A helical minibinder against a Flavobacteriaceae carboxypeptidase-like regulatory domain

The starting design, a 74-residue helical minibinder, finds no well-defined position on its target, a carboxypeptidase-like regulatory domain-containing protein from Flavobacteriaceae. All structures and binding effects here come from computation rather than experiment.

Target: MTTGILIGLISCSKKIYSCGLEPVLNIVSIDSEILNLKRIGIADTTLASISGKIYAKSINEKDTLTDNFAFTNIWVRDLKTDSLIGTTSDSKGEFQFTMPASEYDLQVQFIGFNNLKVKNVKVGTGEIISFSAILGQGDGTTEYKWNQVEFYNNTNK

Starting binder: SSLVEEVAEAIEAGDAERAMRIIRERHDEASEEELEEAERILYENSDKLEDNEVRELMLLIAYYLLKKGERYGQ

Each variant is built on and compared with the parent sequence, the best design up to that point. All changes are in the binder.

1. D51E makes predicted binding stronger. The binder now adopts a defined pose, with E51 on helix 4 resting against target F71 and hydrogen-bonding to the backbone of target S91. The extra methylene may supply the reach for this, despite the like charge of nearby target D90. The change is carried forward.

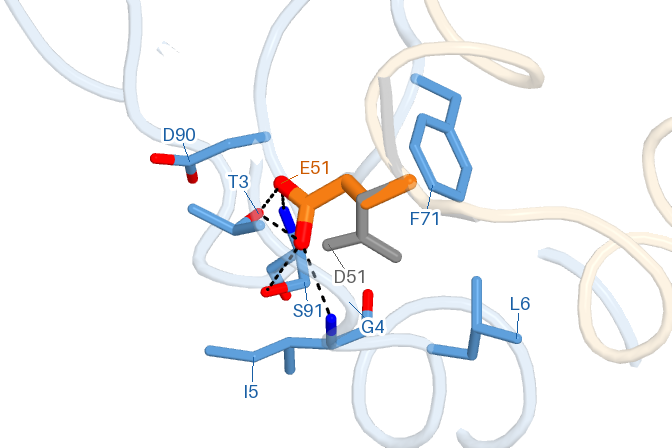
D51E near target F71, D90 and S91, with the old binder overlaid on the new pose (old side chain gray, new orange, target residues blue). The close-ups each come from a single predicted structure, whose polar contacts are dashed; the description keeps to bonds found in a majority of the models.

2. With L66I+E70D, computed binding goes up. I66 on helix 4 covers target W75 and L84 as leucine did, while the shorter loop residue D70 gives up a salt bridge to target R77. The binder repositions: its M58 reaches target T88, and its R71 meets target D139 and the F113 backbone. Neither change can be credited alone, and both join the parent sequence.

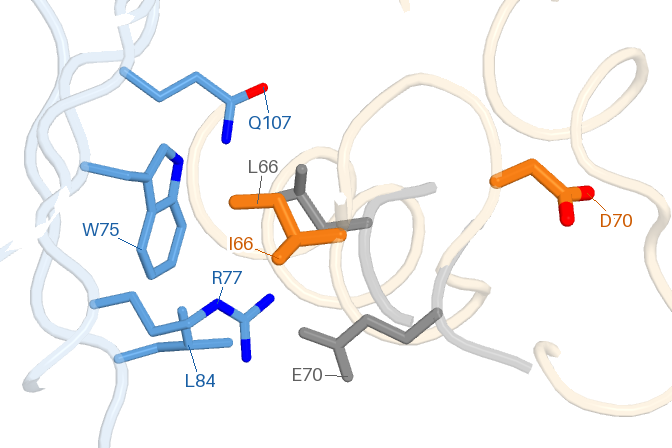
L66I+E70D with target W75, R77, L84 and Q107.

3. E36K is expected to hurt. Lysine on helix 3 still lies against target I111, but the pose moves, and hydrogen bonds break between binder E39 and the I111 backbone and between binder R71 and the target F113 backbone. The cost may lie in this displacement.

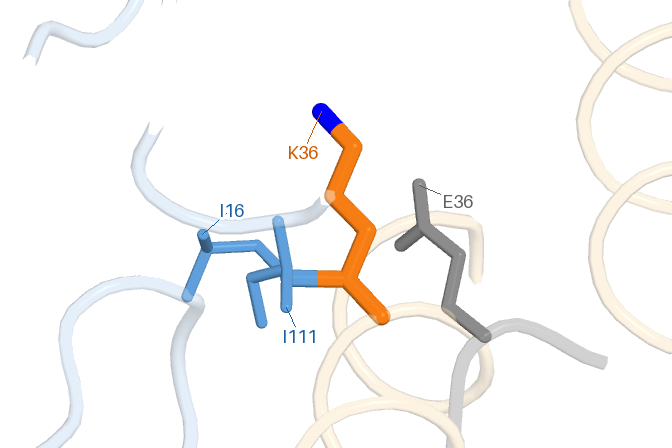
E36K with target I16 and I111.

4. For L65F+Y72W, predicted affinity is much lower. Position 65 on helix 4 loses its faint contact with target Q109. In the terminal loop, Y72 lay on Q109 and hydrogen-bonded through its backbone to target Q107; tryptophan instead spreads across target W75, R77, L84, D105 and Q107. The binder shifts, and the broader contact seems a poor exchange for its lost backbone bonds.

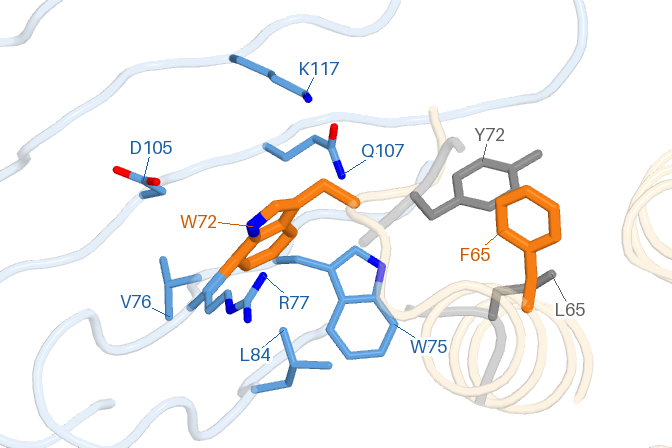
L65F+Y72W with target W75, R77, L84, D105 and Q107.

5. E51L+R71I is far inferior by the score, and no reliable pose remains. E51 had bonded to the target S91 backbone, and loop residue R71 to the backbones of target F113 and G140. Hydrocarbon side chains cannot form such bonds, so the variant plausibly loses anchors at both ends of helix 4.

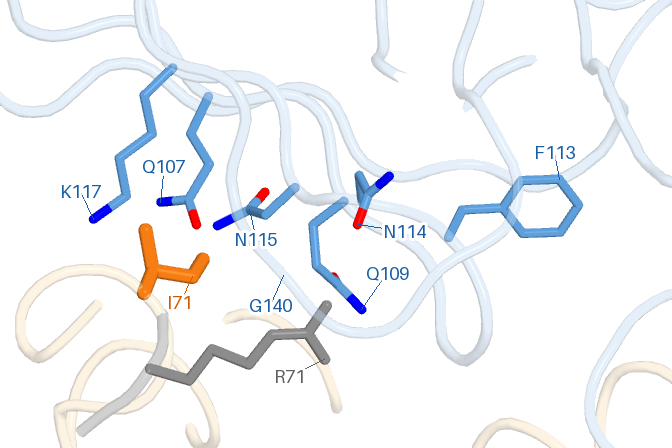
R71I, overlaid on the earlier design's pose, with target F113, N115, K117 and G140.

6. Computed binding goes down sharply with E36R. Arginine keeps the contact with target I111, yet binder E39 loses its hydrogen bonds to target Q109 and the I111 backbone. Together with E36K, this suggests that a long, positive side chain here unsettles the neighboring glutamate.

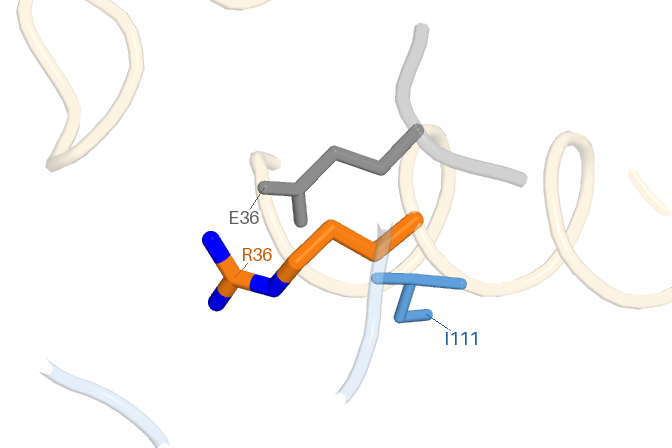
E36R beside target I111.

7. E39D+Y63F makes predicted binding much weaker. E39 on helix 3 lay against target F110 and I111 and bonded to Q109 and the I111 backbone, whereas aspartate only grazes Q109 and I111. F63 on helix 4 preserves tyrosine's contacts with target W75 and L84. The shortened acid is the likelier cause, though it is not tested alone.

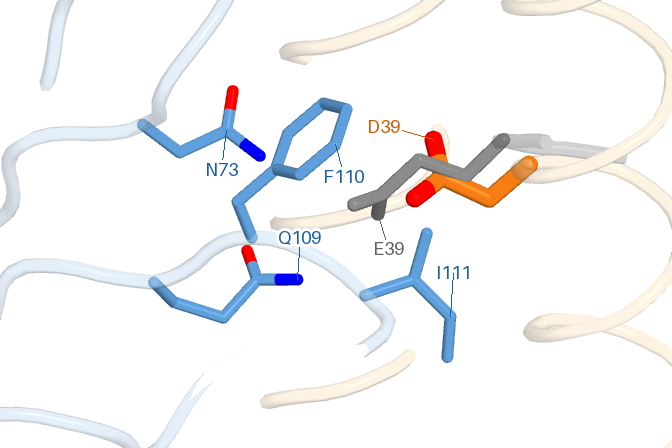
E39D with target N73, Q109, F110 and I111.

8. E36D+M58V is expected to hurt greatly, and the binder no longer settles in a definite place. E36 had touched target I111, while M58 on helix 4 lay among target F71, T88 and F110. Both replacements are shorter and less favorable in a helix, and valine probably cannot span the target's aromatic rings as methionine does.

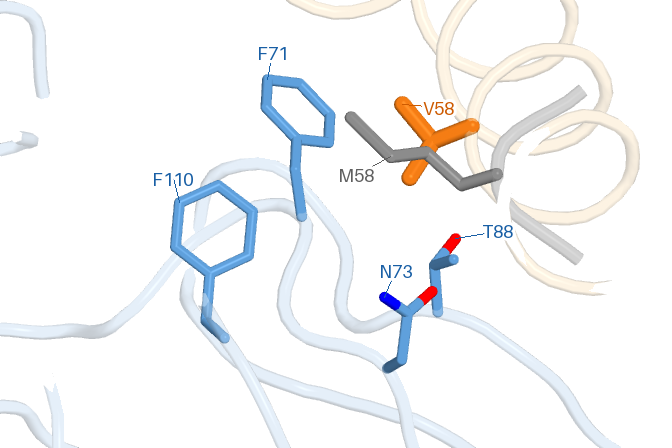
M58V with target F71, N73, T88 and F110.

9. Predicted affinity is lower with M20D. Neither residue at this helix 2 position holds a contact with the target, so direct contacts do not explain the result. Aspartate may disturb the binder's own fold: the pose moves, and binder R71 leaves target F113 and D139.

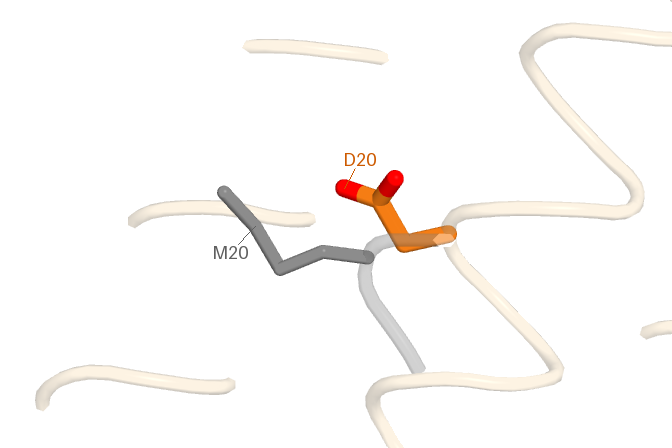
M20D, with no target residue near enough to draw.

10. With Y43I+E51N, computed binding goes down steeply. Y43 on helix 3 bridged target F71 and F110; isoleucine keeps F110 but trades F71 for target Y17. N51 only brushes F71 and lacks the bond to target S91. Both changes loosen the hold around F71, which may explain why the binder slides.

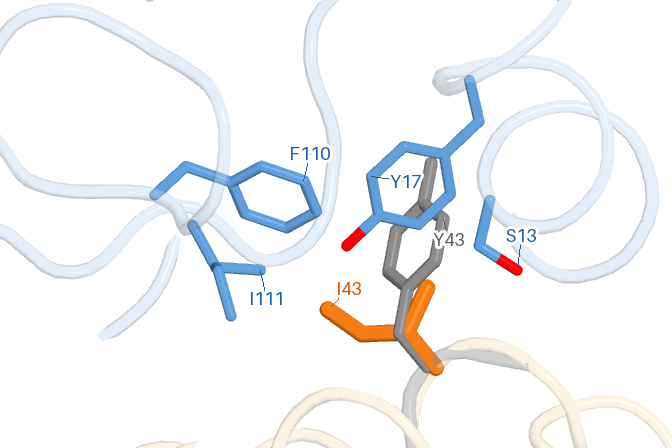
Y43I with target Y17, F110 and I111, the old binder overlaid on the new pose.

11. I66L+Y72H is inferior by the score. The restored leucine still covers target W75 and L84, but histidine retains none of Y72's contacts with target Q107 and Q109. As the pose shifts, binder R71 also releases target F113, D139 and G140. Binder D70 gains a salt bridge to target R77, apparently too little to offset the loosened loop.

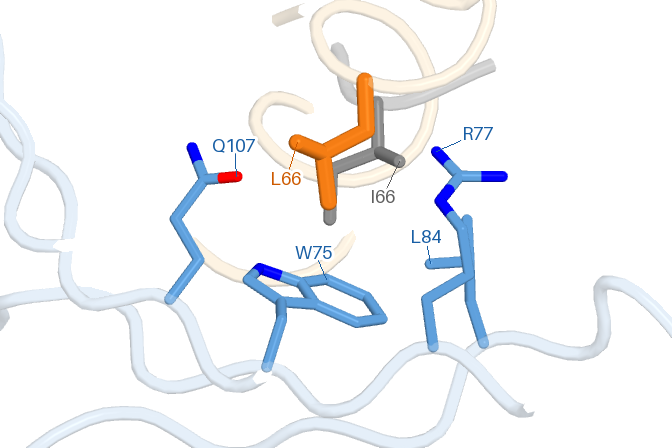
I66L with target W75, R77, L84 and Q107.

12. Predicted binding is far weaker for V54A+I66A, which has no dependable pose. V54 sat on target F71, and I66, farther along helix 4, on target W75 and L84. Alanine presumably leaves too little nonpolar surface to cover these patches, although the share of each change is unknown.

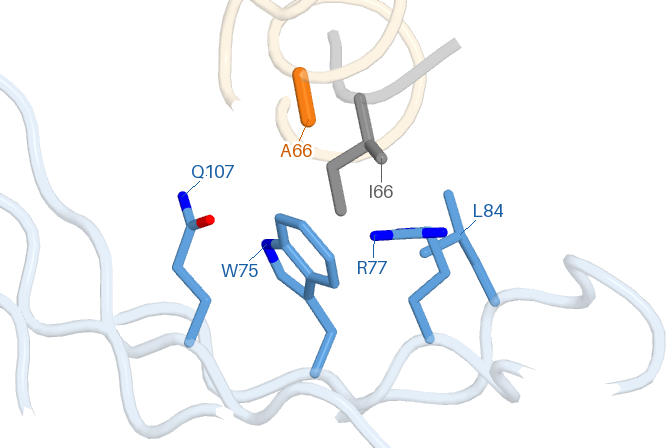
I66A with target W75, R77, L84 and Q107.

13. M58S+L59H gives much lower predicted affinity. Serine bonds to target N73 but abandons methionine's contacts with target F71, T88 and F110. Histidine keeps leucine's place on target W75, G86 and T87 and adds T88. The binder moves, and polar groups in the middle of helix 4 appear to be poor substitutes for hydrophobic packing.

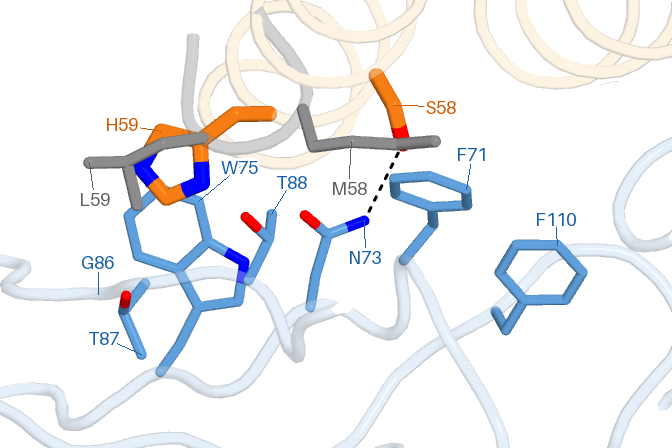
M58S+L59H with target F71, N73, W75, T88 and F110.

14. L3I+G73A is expected to hurt. Position 3 on helix 1 stays clear of the target, and binder position 73 loses a glancing contact with target R77. The pose shifts and binder R71 parts from target F113, D139 and G140. The terminal loop may need glycine's flexibility, but an effect of L3I on the fold cannot be excluded.

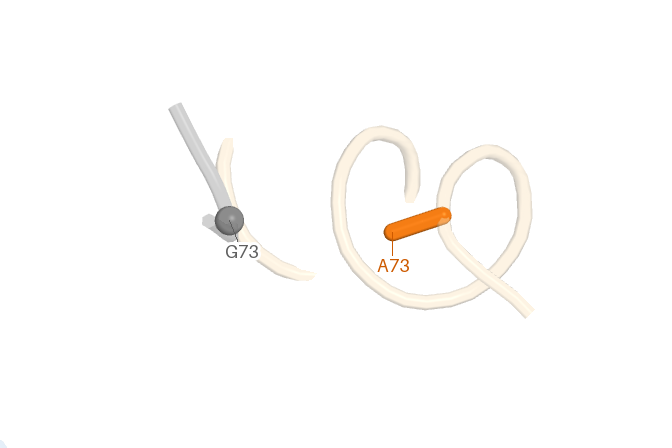
G73A, with the old binder overlaid on the new pose and no target residue within drawing range.

15. Computed binding goes down with L65N+K67Q, both on helix 4. Asparagine loses leucine's light touch on target Q109, and glutamine only skims target L84, against which lysine packed. These small losses come with a shift that separates binder E39 from target F110 and binder R71 from target D139, so the cost may be partly indirect.

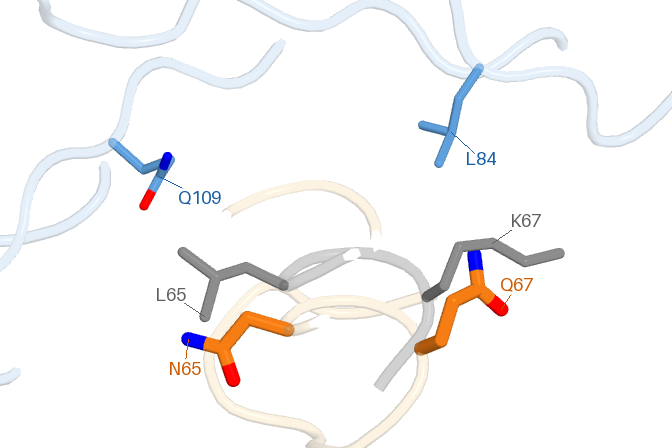
L65N+K67Q with target L84 and Q109.

16. By the score, L59V+R71Y is far inferior. The shorter valine keeps target W75 and T87 but misses G86. Tyrosine merely grazes target Q107, with none of arginine's bonds to the target F113 and G140 backbones, and binder Y72 lets go of target Q107 and Q109. Detachment of the loop probably contributes.

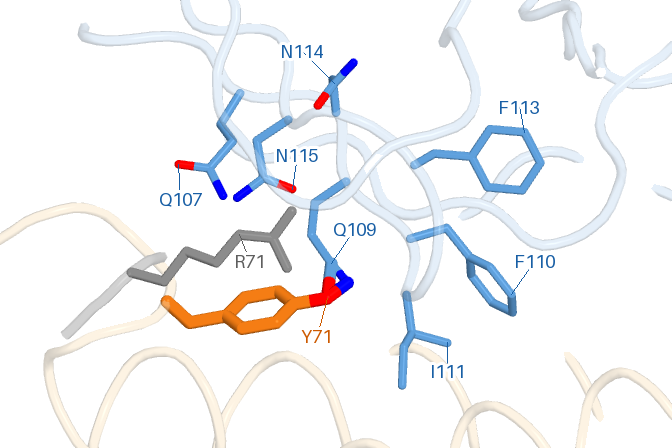
R71Y with target Q107, Q109, F113 and N115.

17. E32L+A62S makes predicted binding much stronger. Position 32 on helix 3 has no lasting target contact before or after. S62 on helix 4 sits on target N73 and W75 as alanine did, and adds hydrogen bonds to target W75 and Q109. The loop gains backbone bonds from binder R71 to target N115 and K117 and from binder G73 to K117, while releasing target F113. A small hydroxyl seems to suit this partly polar spot, though E32L may also contribute. Both changes enter the parent sequence.

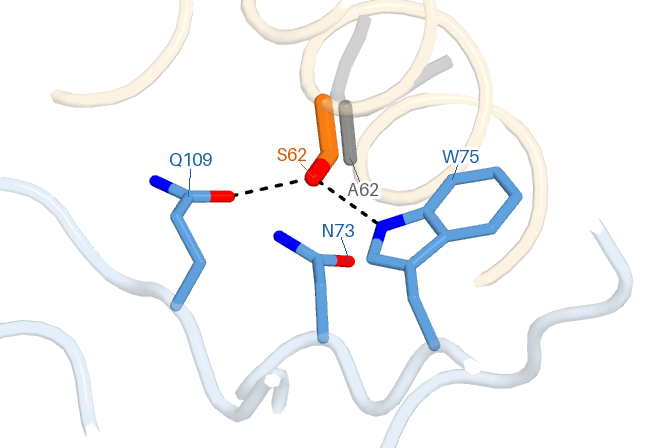
A62S with target N73, W75 and Q109.

18. With S62N, predicted affinity is far lower. Asparagine still contacts target N73 and W75 and bonds to N73 and Q109, but the bond to W75 disappears. So do the loop's backbone bonds from binder R71 to target N115 and K117 and from binder Y72 to target Q107. The site appears to need small size as well as polarity.

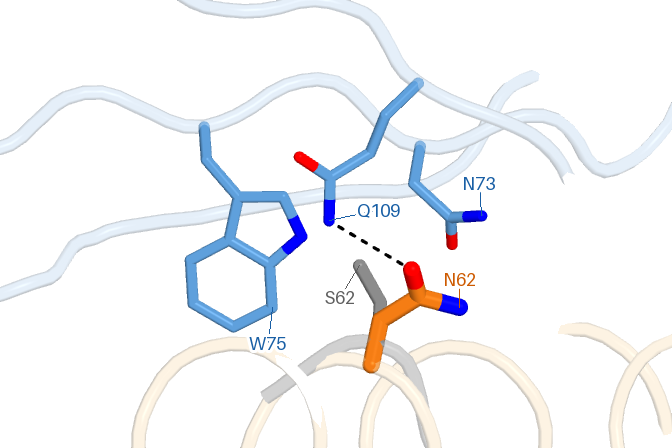
S62N with target N73, W75 and Q109.

The best design is variant 17, which carries E32L+D51E+A62S+L66I+E70D. It has a confidently modelled interface and much stronger predicted binding than the starting design.

Final binder: SSLVEEVAEAIEAGDAERAMRIIRERHDEASLEELEEAERILYENSDKLEENEVRELMLLISYYLIKKGDRYGQ

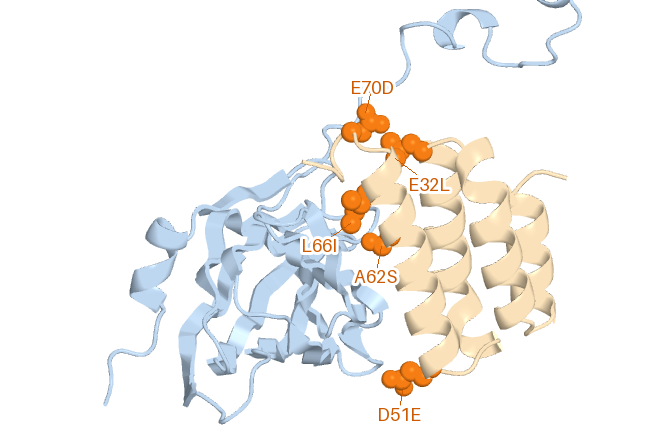
The final complex, with the target pale blue, the binder pale orange and side chains that differ from the start shown as orange spheres.

The predictions favor a binder that lays helices 3 and 4 across the target's strands and covers their hydrophobic patches. Binder Y43, V54 and M58 gather around target F71 and F110, with S46 and R55 also touching F71. Binder L59, Y63 and I66 cover target W75 and its surroundings, including L84. These patches appear to want substantial nonpolar or aromatic side chains, although the evidence comes from paired changes.

Among polar contacts, the predictions favor glutamate at binder 51 for target S91, glutamate at 39 for target Q109 and the I111 backbone, and a small serine at 62 between target W75 and Q109. They also favor keeping R71, Y72 and G73 in the binder's terminal loop, which bonds to target Q107, N115, K117 and G140.

The changes to avoid, by these predictions, are shortened acids at binder 39 or 51, positive residues at 36, asparagine at 62, aspartate at 20, smaller or polar replacements over the hydrophobic patches, and substitutions that detach the terminal loop.